Engineer: A loop tyrosine, ringed by antibody side chains, marks this site on a bacterial glycoside hydrolase family 13 N-terminal domain-containing protein.

The target: MSSNVTIGSSAPLGATVQPSGVNFSVYSKNVSLVELLLFDSEDDIKPARVIALDAQKNRTYHYWHVLVPGLEPGQLYGFRATGEFNPKQGLRGRRAAVRPG

The starting Fv: VH: EVQLVESGPALVKPTQTLTLTCSFSGFSLSTSSVDISWIRQPPGKALEWLALIYDSGGKKYITYSSSLKTRLTISKDTSKSQVVLTMTNMDPVDTATYYCAREIDEDSDAGPGLDLWGRGTLVTVSS VL: QPVLTQPPSASGTPGQRVTISCSGSSSEINAMPASWYQQVPGTAPKLLIYGNDERPSGVPDRFSGSKSATSASLAISGLQSEDEADYYCAAMDLADKVQFVFGGGTKLTVL

The predicted pose of the binder on its target:
Amino acid sequence: MSSNVTIGSSAPLGATVQPSGVNFSVYSKNVSLVELLLFDSEDDIKPARVIALDAQKNRTYHYWHVLVPGLEPGQLYGFRATGEFNPKQGLRGRRAAVRPG
Amino acid sequence: EVQLVESGPALVKPTQTLTLTCSFSGFSLSTSSVDISWIRQPPGKALEWLALIYDSGGKKYITYSSSLKTRLTISKDTSKSQVVLTMTNMDPVDTATYYCAREIDEDSDAGPGLDLWGRGTLVTVSS
Amino acid sequence: QPVLTQPPSASGTPGQRVTISCSGSSSEINAMPASWYQQVPGTAPKLLIYGNDERPSGVPDRFSGSKSATSASLAISGLQSEDEADYYCAAMDLADKVQFVFGGGTKLTVL
């Protein structure tokens, strides 16, 4: 099953509503992996979907980016990163909701 | 102590190739990448970015100023703790102070910034 | 048309607050985090602000940064004579290829 995501754009940062979906971009240096976490509810501990960003396709400089089709304003999301030199996972920022365009 | 030092010729003749070396020390290579930019500043004029060499996803990447890309080559020798910039076909308008600078190494997702600069080296291009 | 535009000069008297603006030529560049540099004549630039509003260690808190949809601003409160310098904004332009871009600089005079 191929991913229904595309590489997206490195700007603007955060979540941006576009005709083809929602673009996500986050700046993170000294990491080997960034994951976009999508949640159905504010109360959910586990994400409903985890999108691993590809370090070759989905990174420009230290901006990690992806375009996810089919998302609407109000979609809950967060980022999780794995350190490159110290491989601890950590959330990057608080959960947020995609703002209306 | 964390340092960057530029070295190279003070005088270059038109059409010659300039080679500049940025030597760095005191960096913890086990906890961060070493991303280096070259910047120049003609006397009395604004800063102009030239080139960047950086690490991303285990690979090295290079980007050049769009206006100068055909004249520039940047390389990195981690074993010597050096970054080298080469600029071909020098002209008197290329007279400037040349700086190397590194990307901020603090644990922050706020964005990029050049937090450590060498003292610069003046290169005069004259016949 | 410069990618980042700054006023060529600014001035203030000791103790005052001065702001320096930096506006981008497109909405894409305006969405990128700004950094600010101080350059005292004859010296290398020094980072004052990155990520729009973050100060690296050692920079006094009288330097602050902010960002709107159309511009970034550097504010210097409690202006001092040693603040007389050139100030540059910068940002990454990623629209085509990775390009680090400086503004044209602002010469600050302390009267």
């Amino acid at each position: 099953m191929s991913s229904n995501v595309t590489i997206g754009s490195s700007a603007p940062l955060g979540a941006t509503v576009q005709p083809s979906g929602v673009n996500f971009s986050v700046y993170s240096k000294n990491v080997s992996l960034v994951e976009l976490l999508l949640f159905d509810s504010e109360d959910d501990i586990k994400p409903a979907r985890v999108i691993a960003l590809d370090a070759q396709k989905n990174r420009t400089y230290h901006y990690w980016h992806v375009l996810v089709p089919g998302l609407e304003p109000g979609q809950l999301y967060g980022f999780r990163a794995t350190g490159e030199f110290n491989p601890k996972q950590g959330l990057r920022g608080r959960r947020a909701a995609v703002r209306p365009g | 102590e964390v340092q960057l030092v530029e070295s190279g010729p003070a005088l270059v003749k038109p059409t010659q190739t300039l080679t500049l070396t940025c030597s760095f020390s005191g960096f913890s290579l086990s906890t961060s990448s070493v991303d280096i930019s070259w910047i120049r500043q003609p006397p009395g004029k604004a800063l102009e970015w030239l080139a960047l060499i950086y690490d991303s996803g285990g690979k090295k990447y290079i980007t050049y100023s769009s206006s100068l890309k055909t004249r520039l080559t940047i390389s990195k020798d981690t074993s010597k703790s050096q970054v080298v910039l080469t600029m071909t076909n020098m002209d008197p308008v290329d007279t400037a102070t040349y700086y190397c600078a590194r990307e901020i190494d603090e644990d922050s997702d706020a964005g990029p910034g050049l937090d450590l600069w060498g003292r610069g080296t003046l290169v005069t291009v004259s016949s | 048309q410069p990618v980042l535009t700054q006023p060529p000069s600014a001035s203030g008297t000791p103790g005052q607050r001065v702001t320096i603006s930096c506006s981008g030529s497109s909405s894409e560049i305006n969405a990128m985090p700004a950094s600010w540099y101080q350059q005292v004549p004859g010296t290398a630039p020094k980072l004052l602000i990155y990520g729009n509003d973050e100060r690296p260690s050692g920079v006094p808190d009288r330097f602050s940064g902010s960002k709107s949809a159309t511009s970034a601003s550097l504010a210097i409160s409690g202006l001092q004579s040693e603040d007389e310098a050139d100030y540059y904004c910068a940002a990454m332009d990623l629209a085509d290829k990775v390009q680090f871009v400086f503004g044209g600089g602002t010469k600050l005079t302390v009267l």

Analyst: All structures and binding effects here are computed, not measured. Numbering runs sequentially along each chain; binder residues are labelled heavy or light, and the rest are the target's. That tyrosine, Tyr61, meets heavy Leu52, heavy Tyr54 and light Met92. Nearby, Lys29 forms a salt bridge with heavy Asp35.

Engineer: What about heavy tyrosine 54 to serine, glycine 58 to serine and serine 108 to alanine?

Analyst: They start against Tyr61, near Glu84 and near Tyr27, respectively. Predicted binding holds level. Heavy Ser54 hydrogen-bonds to His62 and heavy Ala108 meets Ser28, while heavy Tyr61 reaches the target's Tyr61, perhaps replacing the lost ring.

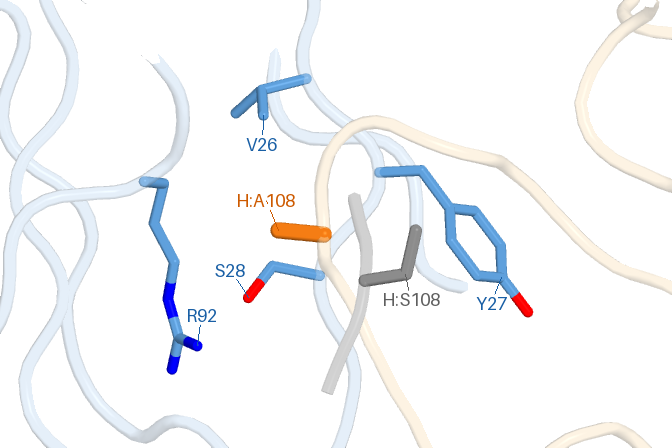
Heavy serine 108 to alanine near Tyr27 and Ser28, with the old side chain overlaid in gray, the new in orange and the target in blue. In every panel, a dashed line is a polar contact in that particular model; some don't hold up in repeat predictions, and the text doesn't count them.

Engineer: And heavy tyrosine 54 to isoleucine with glycine 58 to proline?

Analyst: Against the same Tyr61 and Glu84 contacts, predicted binding is little changed. The pose shifts, heavy Pro58 reaches Ala55 and Gln56, and isoleucine still covers Tyr61, suggesting an aromatic ring is optional.

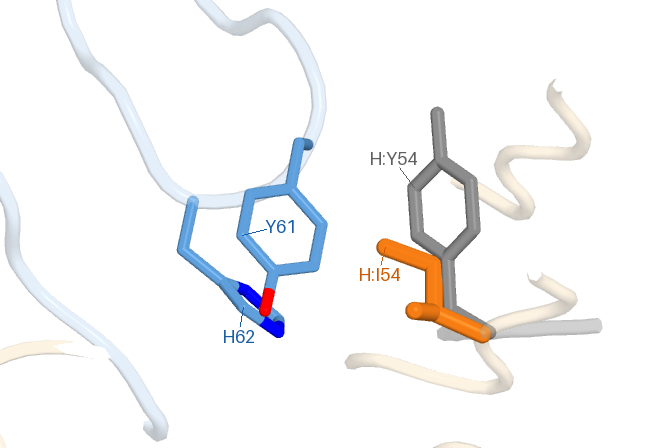
Heavy tyrosine 54 to isoleucine beside Tyr61 and His62.

Engineer: Heavy aspartate 35 to histidine, with light methionine 92 to tyrosine?

Analyst: The aspartate bonds to Lys29 and His62; the methionine lies against Tyr61. The step is predicted to leave binding similar. Histidine keeps the His62 bond and both new rings contact Tyr61, possibly offsetting the lost salt bridge.

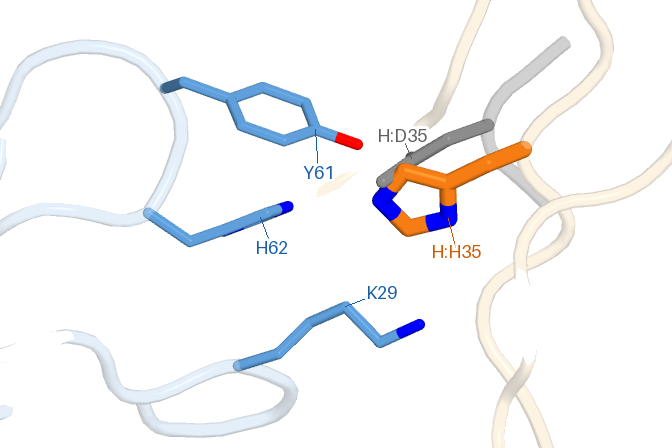
Heavy aspartate 35 to histidine among Lys29, Tyr61 and His62.

Engineer: Heavy leucine 29 to aspartate, serine 30 to glutamate and glycine 57 to glutamate?

Analyst: The leucine has no stable contact, the serine grazes Phe85 and the glycine grazes Arg59. No clear change in binding is predicted. Only heavy Glu57 engages, pairing with Arg59 but approaching negative Glu84, so attraction and repulsion may cancel.

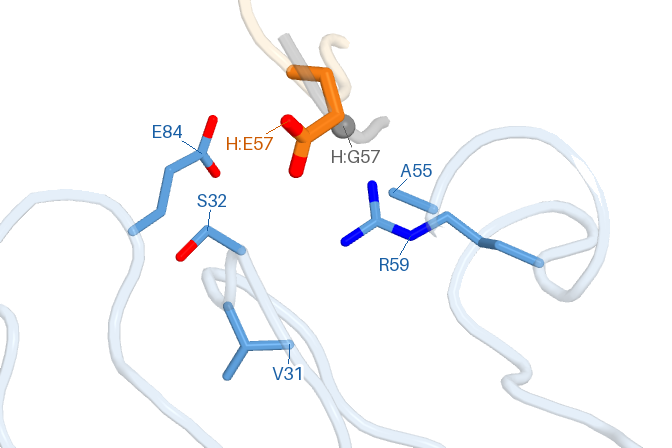
Heavy glycine 57 to glutamate near Arg59 and Glu84.

Engineer: Heavy serine 32 to leucine, tyrosine 54 to serine and glycine 58 to serine?

Analyst: Heavy Ser32 skims Asn30 and Phe85; the others border Tyr61 and Glu84. Modelled binding stays about the same. The leucine finds no partner, and heavy Ser54 again bonds to His62, perhaps compensating for the ring.

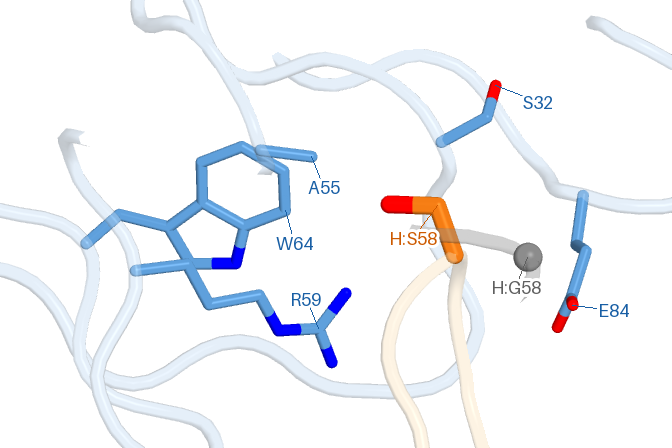
Heavy glycine 58 to serine near Ala55, Arg59 and Glu84.

Engineer: Heavy lysine 59 to arginine, with light phenylalanine 100 to valine?

Analyst: The lysine brushes Gln56, and the phenylalanine has no lasting contact. This pair is predicted to boost binding and becomes the incumbent. Arginine's broad guanidinium group hydrogen-bonds to Gln56, a plausible contribution, although heavy Asp35 now merely rests against Lys29. The valine contacts nothing, but could act indirectly.

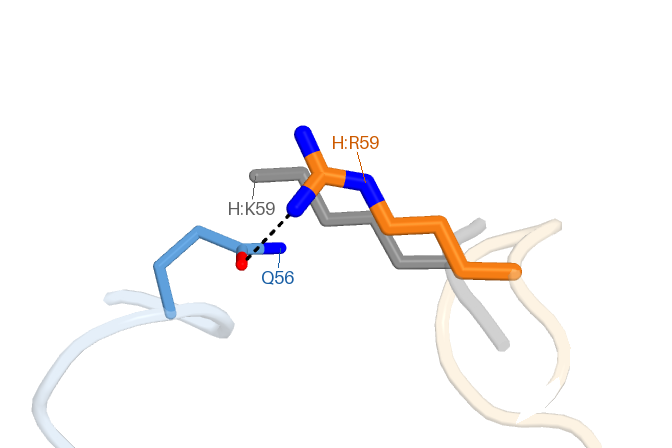
Heavy lysine 59 to arginine beside Gln56.

Engineer: Light glutamate 28 to aspartate and leucine 94 to isoleucine?

Analyst: Only the leucine touches the target, at Thr60 and Tyr63. The step is predicted to diminish binding. Isoleucine keeps both contacts and adds Ser10, so contacts alone don't explain the loss.

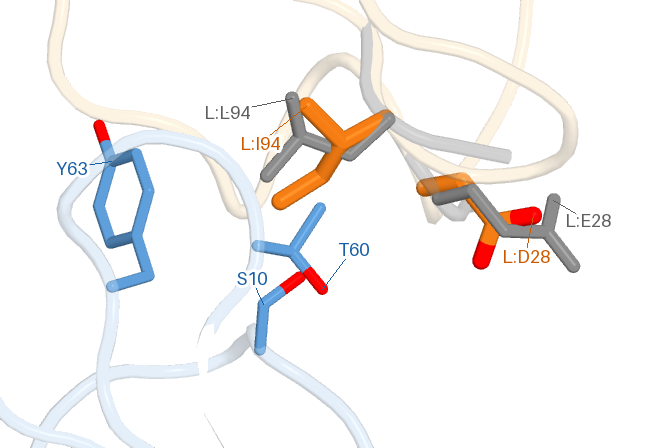
Light leucine 94 to isoleucine and glutamate 28 to aspartate, with Ser10, Thr60 and Tyr63.

Engineer: Heavy glycine 57 to tyrosine, with light methionine 92 to leucine?

Analyst: The glycine skirts Arg59 and Glu84, while the methionine meets Tyr61. These are predicted to diminish binding sharply. The tyrosine reaches Ser32 and the leucine retains Tyr61. A bulky ring may strain the loop, or branched leucine may fit less well.

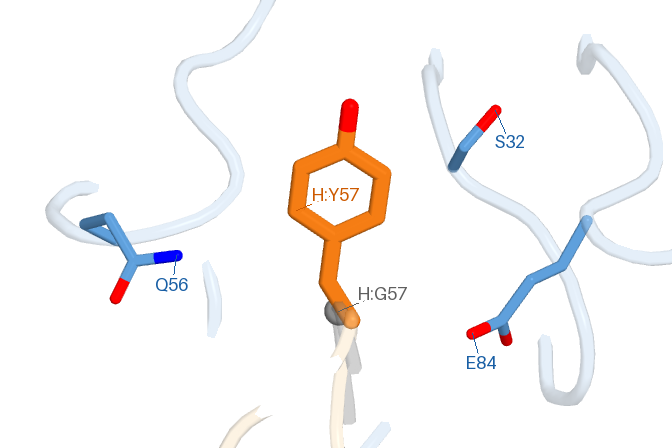
Heavy glycine 57 to tyrosine near Ser32, Gln56 and Glu84.

Engineer: Light glutamate 28 to aspartate and leucine 94 to isoleucine again, adding alanine 34 to lysine?

Analyst: The alanine, like the glutamate, sits clear of the target; the leucine meets Thr60 and Tyr63. Predicted binding diminishes. The lysine finds no partner and heavy Glu103 loses its Tyr61 bond. The repeated pair is the likelier cause.

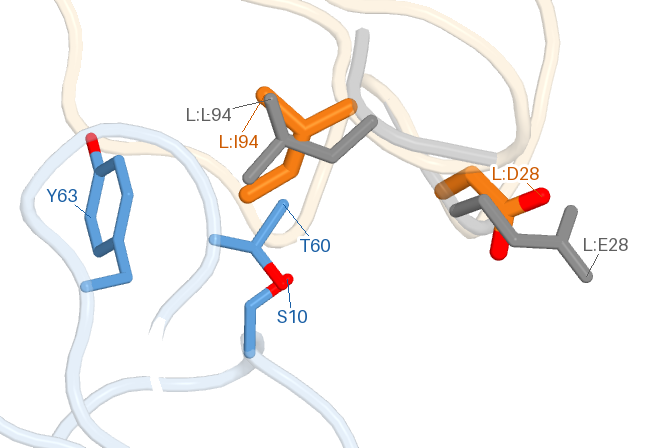
Light leucine 94 to isoleucine and glutamate 28 to aspartate, beside Ser10, Thr60 and Tyr63.

Engineer: Heavy tyrosine 54 to leucine, tyrosine 61 to serine and glutamate 103 to alanine?

Analyst: Heavy Tyr54 and heavy Glu103 contact the target's Tyr61, the latter through a hydrogen bond; heavy Tyr61 grazes Gln56. Diminished binding is predicted. Leucine preserves packing, but serine loses contact and alanine cannot make that bond. Heavy Arg59 also approaches the target's Arg59, probably adding repulsion.

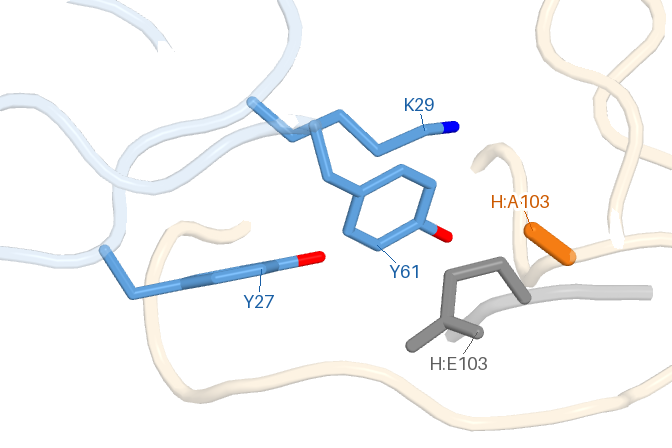
Heavy glutamate 103 to alanine near Tyr27, Lys29 and Tyr61.

Engineer: Heavy aspartate 35 to proline and aspartate 55 to glutamine?

Analyst: The first touches Lys29 and bonds to His62, which the second brushes. Together they are predicted to diminish binding. Proline meets Tyr61, glutamine disengages and the pose shifts. Lost hydrogen bonds to His62, Asn30, Arg59 and Tyr61 may be responsible.

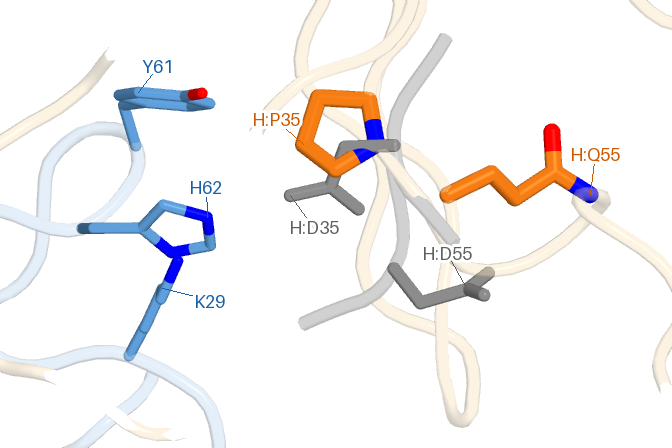
Heavy aspartate 35 to proline and aspartate 55 to glutamine, with Lys29, Tyr61 and His62.

Engineer: Heavy glycine 57 to histidine, isoleucine 104 to threonine and proline 112 to phenylalanine?

Analyst: The glycine borders Arg59 and Glu84, the isoleucine skims Lys29, and the proline rests on Tyr27 and Tyr63. Expected binding diminishes. Histidine meets Ala55 and threonine's backbone bonds to Lys29, but phenylalanine turns to Tyr61. Light Pro33 also leaves Tyr63, so lost aromatic packing may matter.

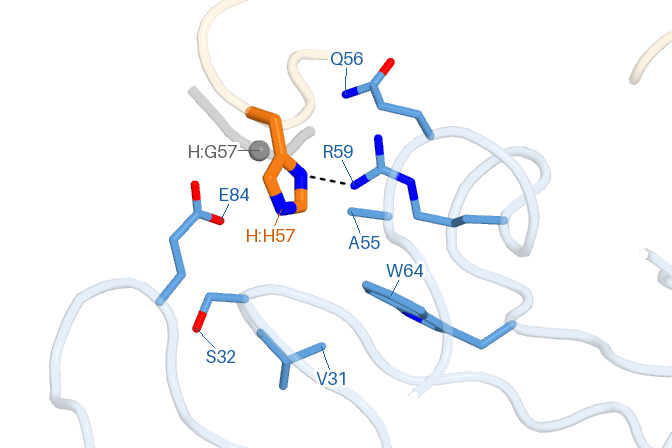
Heavy glycine 57 to histidine near Ala55, Arg59 and Glu84.

Engineer: Heavy glycine 111 to serine, with light leucine 94 to glycine?

Analyst: The glycine grazes Tyr27; the leucine covers Thr60 and Tyr63. Here the prediction is greatly diminished binding. Serine still grazes Tyr27, while light Gly94 offers only a backbone bond to Ser10. Removing the hydrophobic side chain is the likelier cost.

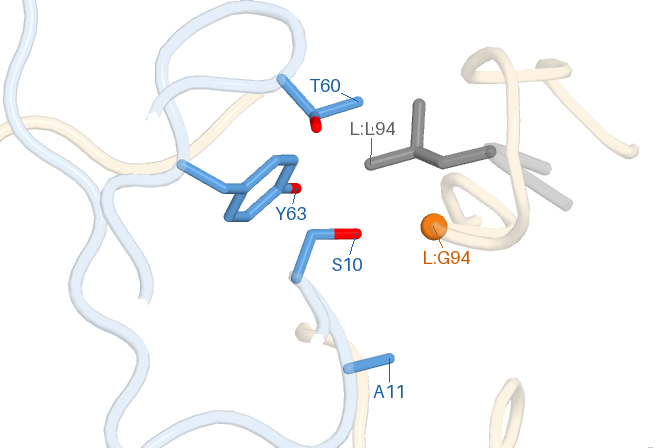
Light leucine 94 to glycine near Ser10, Thr60 and Tyr63.

Engineer: Heavy glycine 57 to lysine and aspartate 109 to tyrosine, plus light valine 98 to methionine?

Analyst: The glycine is near Arg59 and Glu84, the aspartate skims residues including Arg92, and the valine meets Tyr61. The trio is predicted to diminish binding. Lysine's backbone bonds to Glu84, tyrosine contacts Val26 and Arg92, and methionine keeps Tyr61. Losing bonds elsewhere, to Asn30 and Tyr61, may outweigh this.

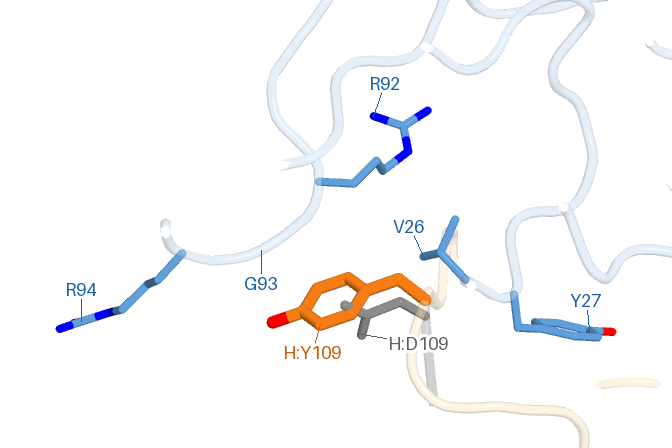
Heavy aspartate 109 to tyrosine beside Val26 and Arg92.

Engineer: Heavy aspartate 35 to threonine, arginine 59 to lysine and aspartate 107 to glutamine?

Analyst: These engage Lys29 and His62, Gln56, and Arg92, respectively. Binding is expected to diminish. Threonine bonds to Tyr61 and lysine retains Gln56, but the Arg92 salt bridge disappears, as does heavy Asp105's with Lys29. Removing two acids probably suits this basic surface poorly.

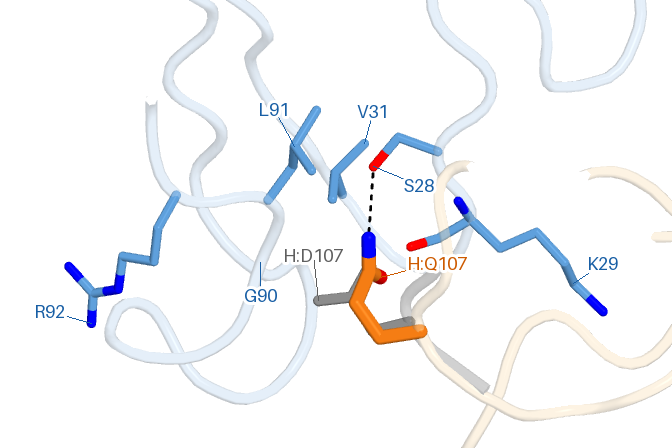
Heavy aspartate 107 to glutamine near Lys29, Leu91 and Arg92.

Engineer: Heavy arginine 59 to lysine and aspartate 109 to proline, with light proline 33 to serine?

Analyst: The arginine bonds to Gln56, the aspartate skims the Tyr27 and Arg92 region, and the proline meets Leu13 and Tyr63. Predicted binding barely moves. All three replacements touch little or nothing, though heavy Asp35 regains its Lys29 salt bridge, perhaps compensating. That tempers any credit given to heavy Arg59.

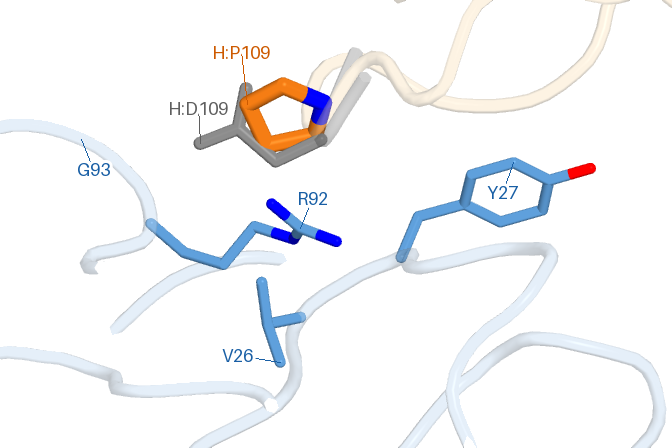
Heavy aspartate 109 to proline near Val26, Tyr27 and Arg92.

Engineer: Heavy glycine 58 to aspartate and aspartate 107 to phenylalanine?

Analyst: The glycine's backbone bonds to Glu84, and the aspartate pairs with Arg92. This is predicted to diminish binding. Heavy Asp58 disengages, possibly repelled by Glu84. Phenylalanine contacts Val31, Gly83 and Arg92, but packing may not replace the charge pair.

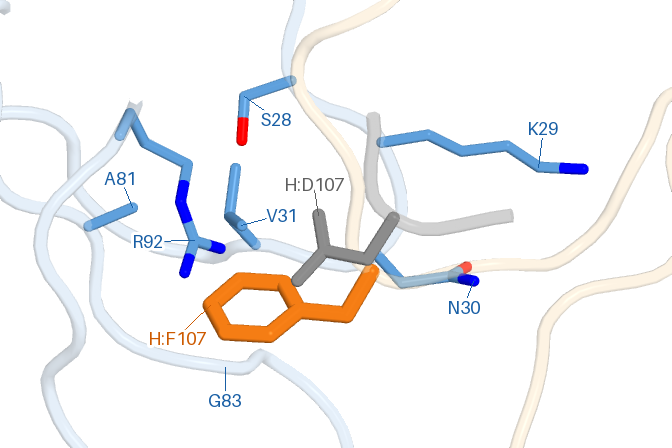
Heavy aspartate 107 to phenylalanine near Val31, Gly83 and Arg92.

Engineer: Light alanine 31 to leucine, alanine 34 to lysine and valine 98 to isoleucine?

Analyst: Light Ala31 touches Pro12, light Ala34 nothing steadily, and light Val98 meets Tyr61. The step is predicted to boost binding and replaces the incumbent. Leucine adds Ala11 and isoleucine adds Thr60, while lysine stays unpaired. Wider hydrophobic contact probably helps, though no substitution is isolated.

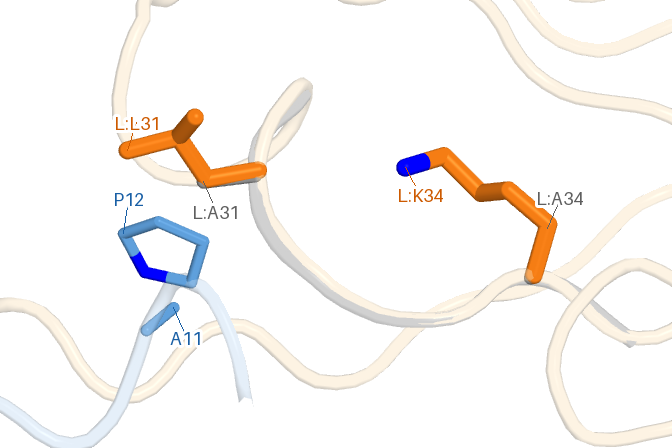
Light alanine 31 to leucine and alanine 34 to lysine, with Ala11 and Pro12.

Engineer: Which design is best overall?

Analyst: That one, carrying heavy Arg59 and light Leu31, Lys34, Ile98 and Val100. It is predicted to bind far better than the start, with moderate confidence in the interface.

Its sequence: VH: EVQLVESGPALVKPTQTLTLTCSFSGFSLSTSSVDISWIRQPPGKALEWLALIYDSGGRKYITYSSSLKTRLTISKDTSKSQVVLTMTNMDPVDTATYYCAREIDEDSDAGPGLDLWGRGTLVTVSS VL: QPVLTQPPSASGTPGQRVTISCSGSSSEINLMPKSWYQQVPGTAPKLLIYGNDERPSGVPDRFSGSKSATSASLAISGLQSEDEADYYCAAMDLADKIQVVFGGGTKLTVL

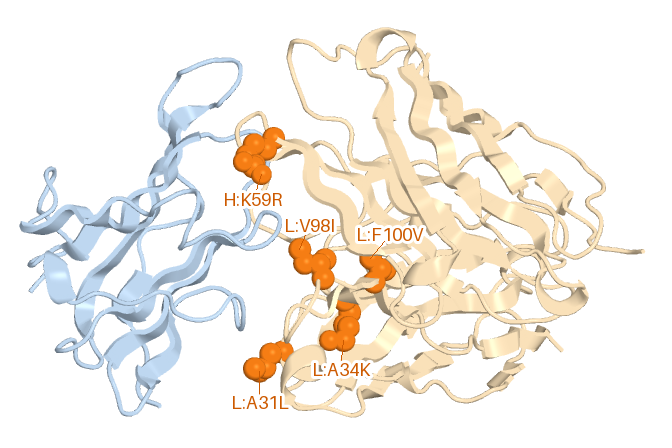
The final complex, with target pale blue, binder pale orange and changed side chains as orange spheres.

Engineer: What does this target want?

Analyst: The predictions favor nonpolar cover from Ala11 and Pro12 across Thr60, Tyr61 and Tyr63, supplied by light Leu31, Met92, Leu94 and Ile98, with heavy Pro112 against Tyr27 and Tyr63. They favor acids at heavy 105 and 107 for Lys29 and Arg92, and hydrogen-bonding side chains at heavy 35 and 103 for His62 and Tyr61. Heavy 54 tolerates variety.

Since substitutions came in groups, the cautions are inferences: avoid shrinking or reshaping light Leu94, neutralizing heavy Asp107, putting rings or lysine at heavy 57, or placing an acid at heavy 58 beside Glu84.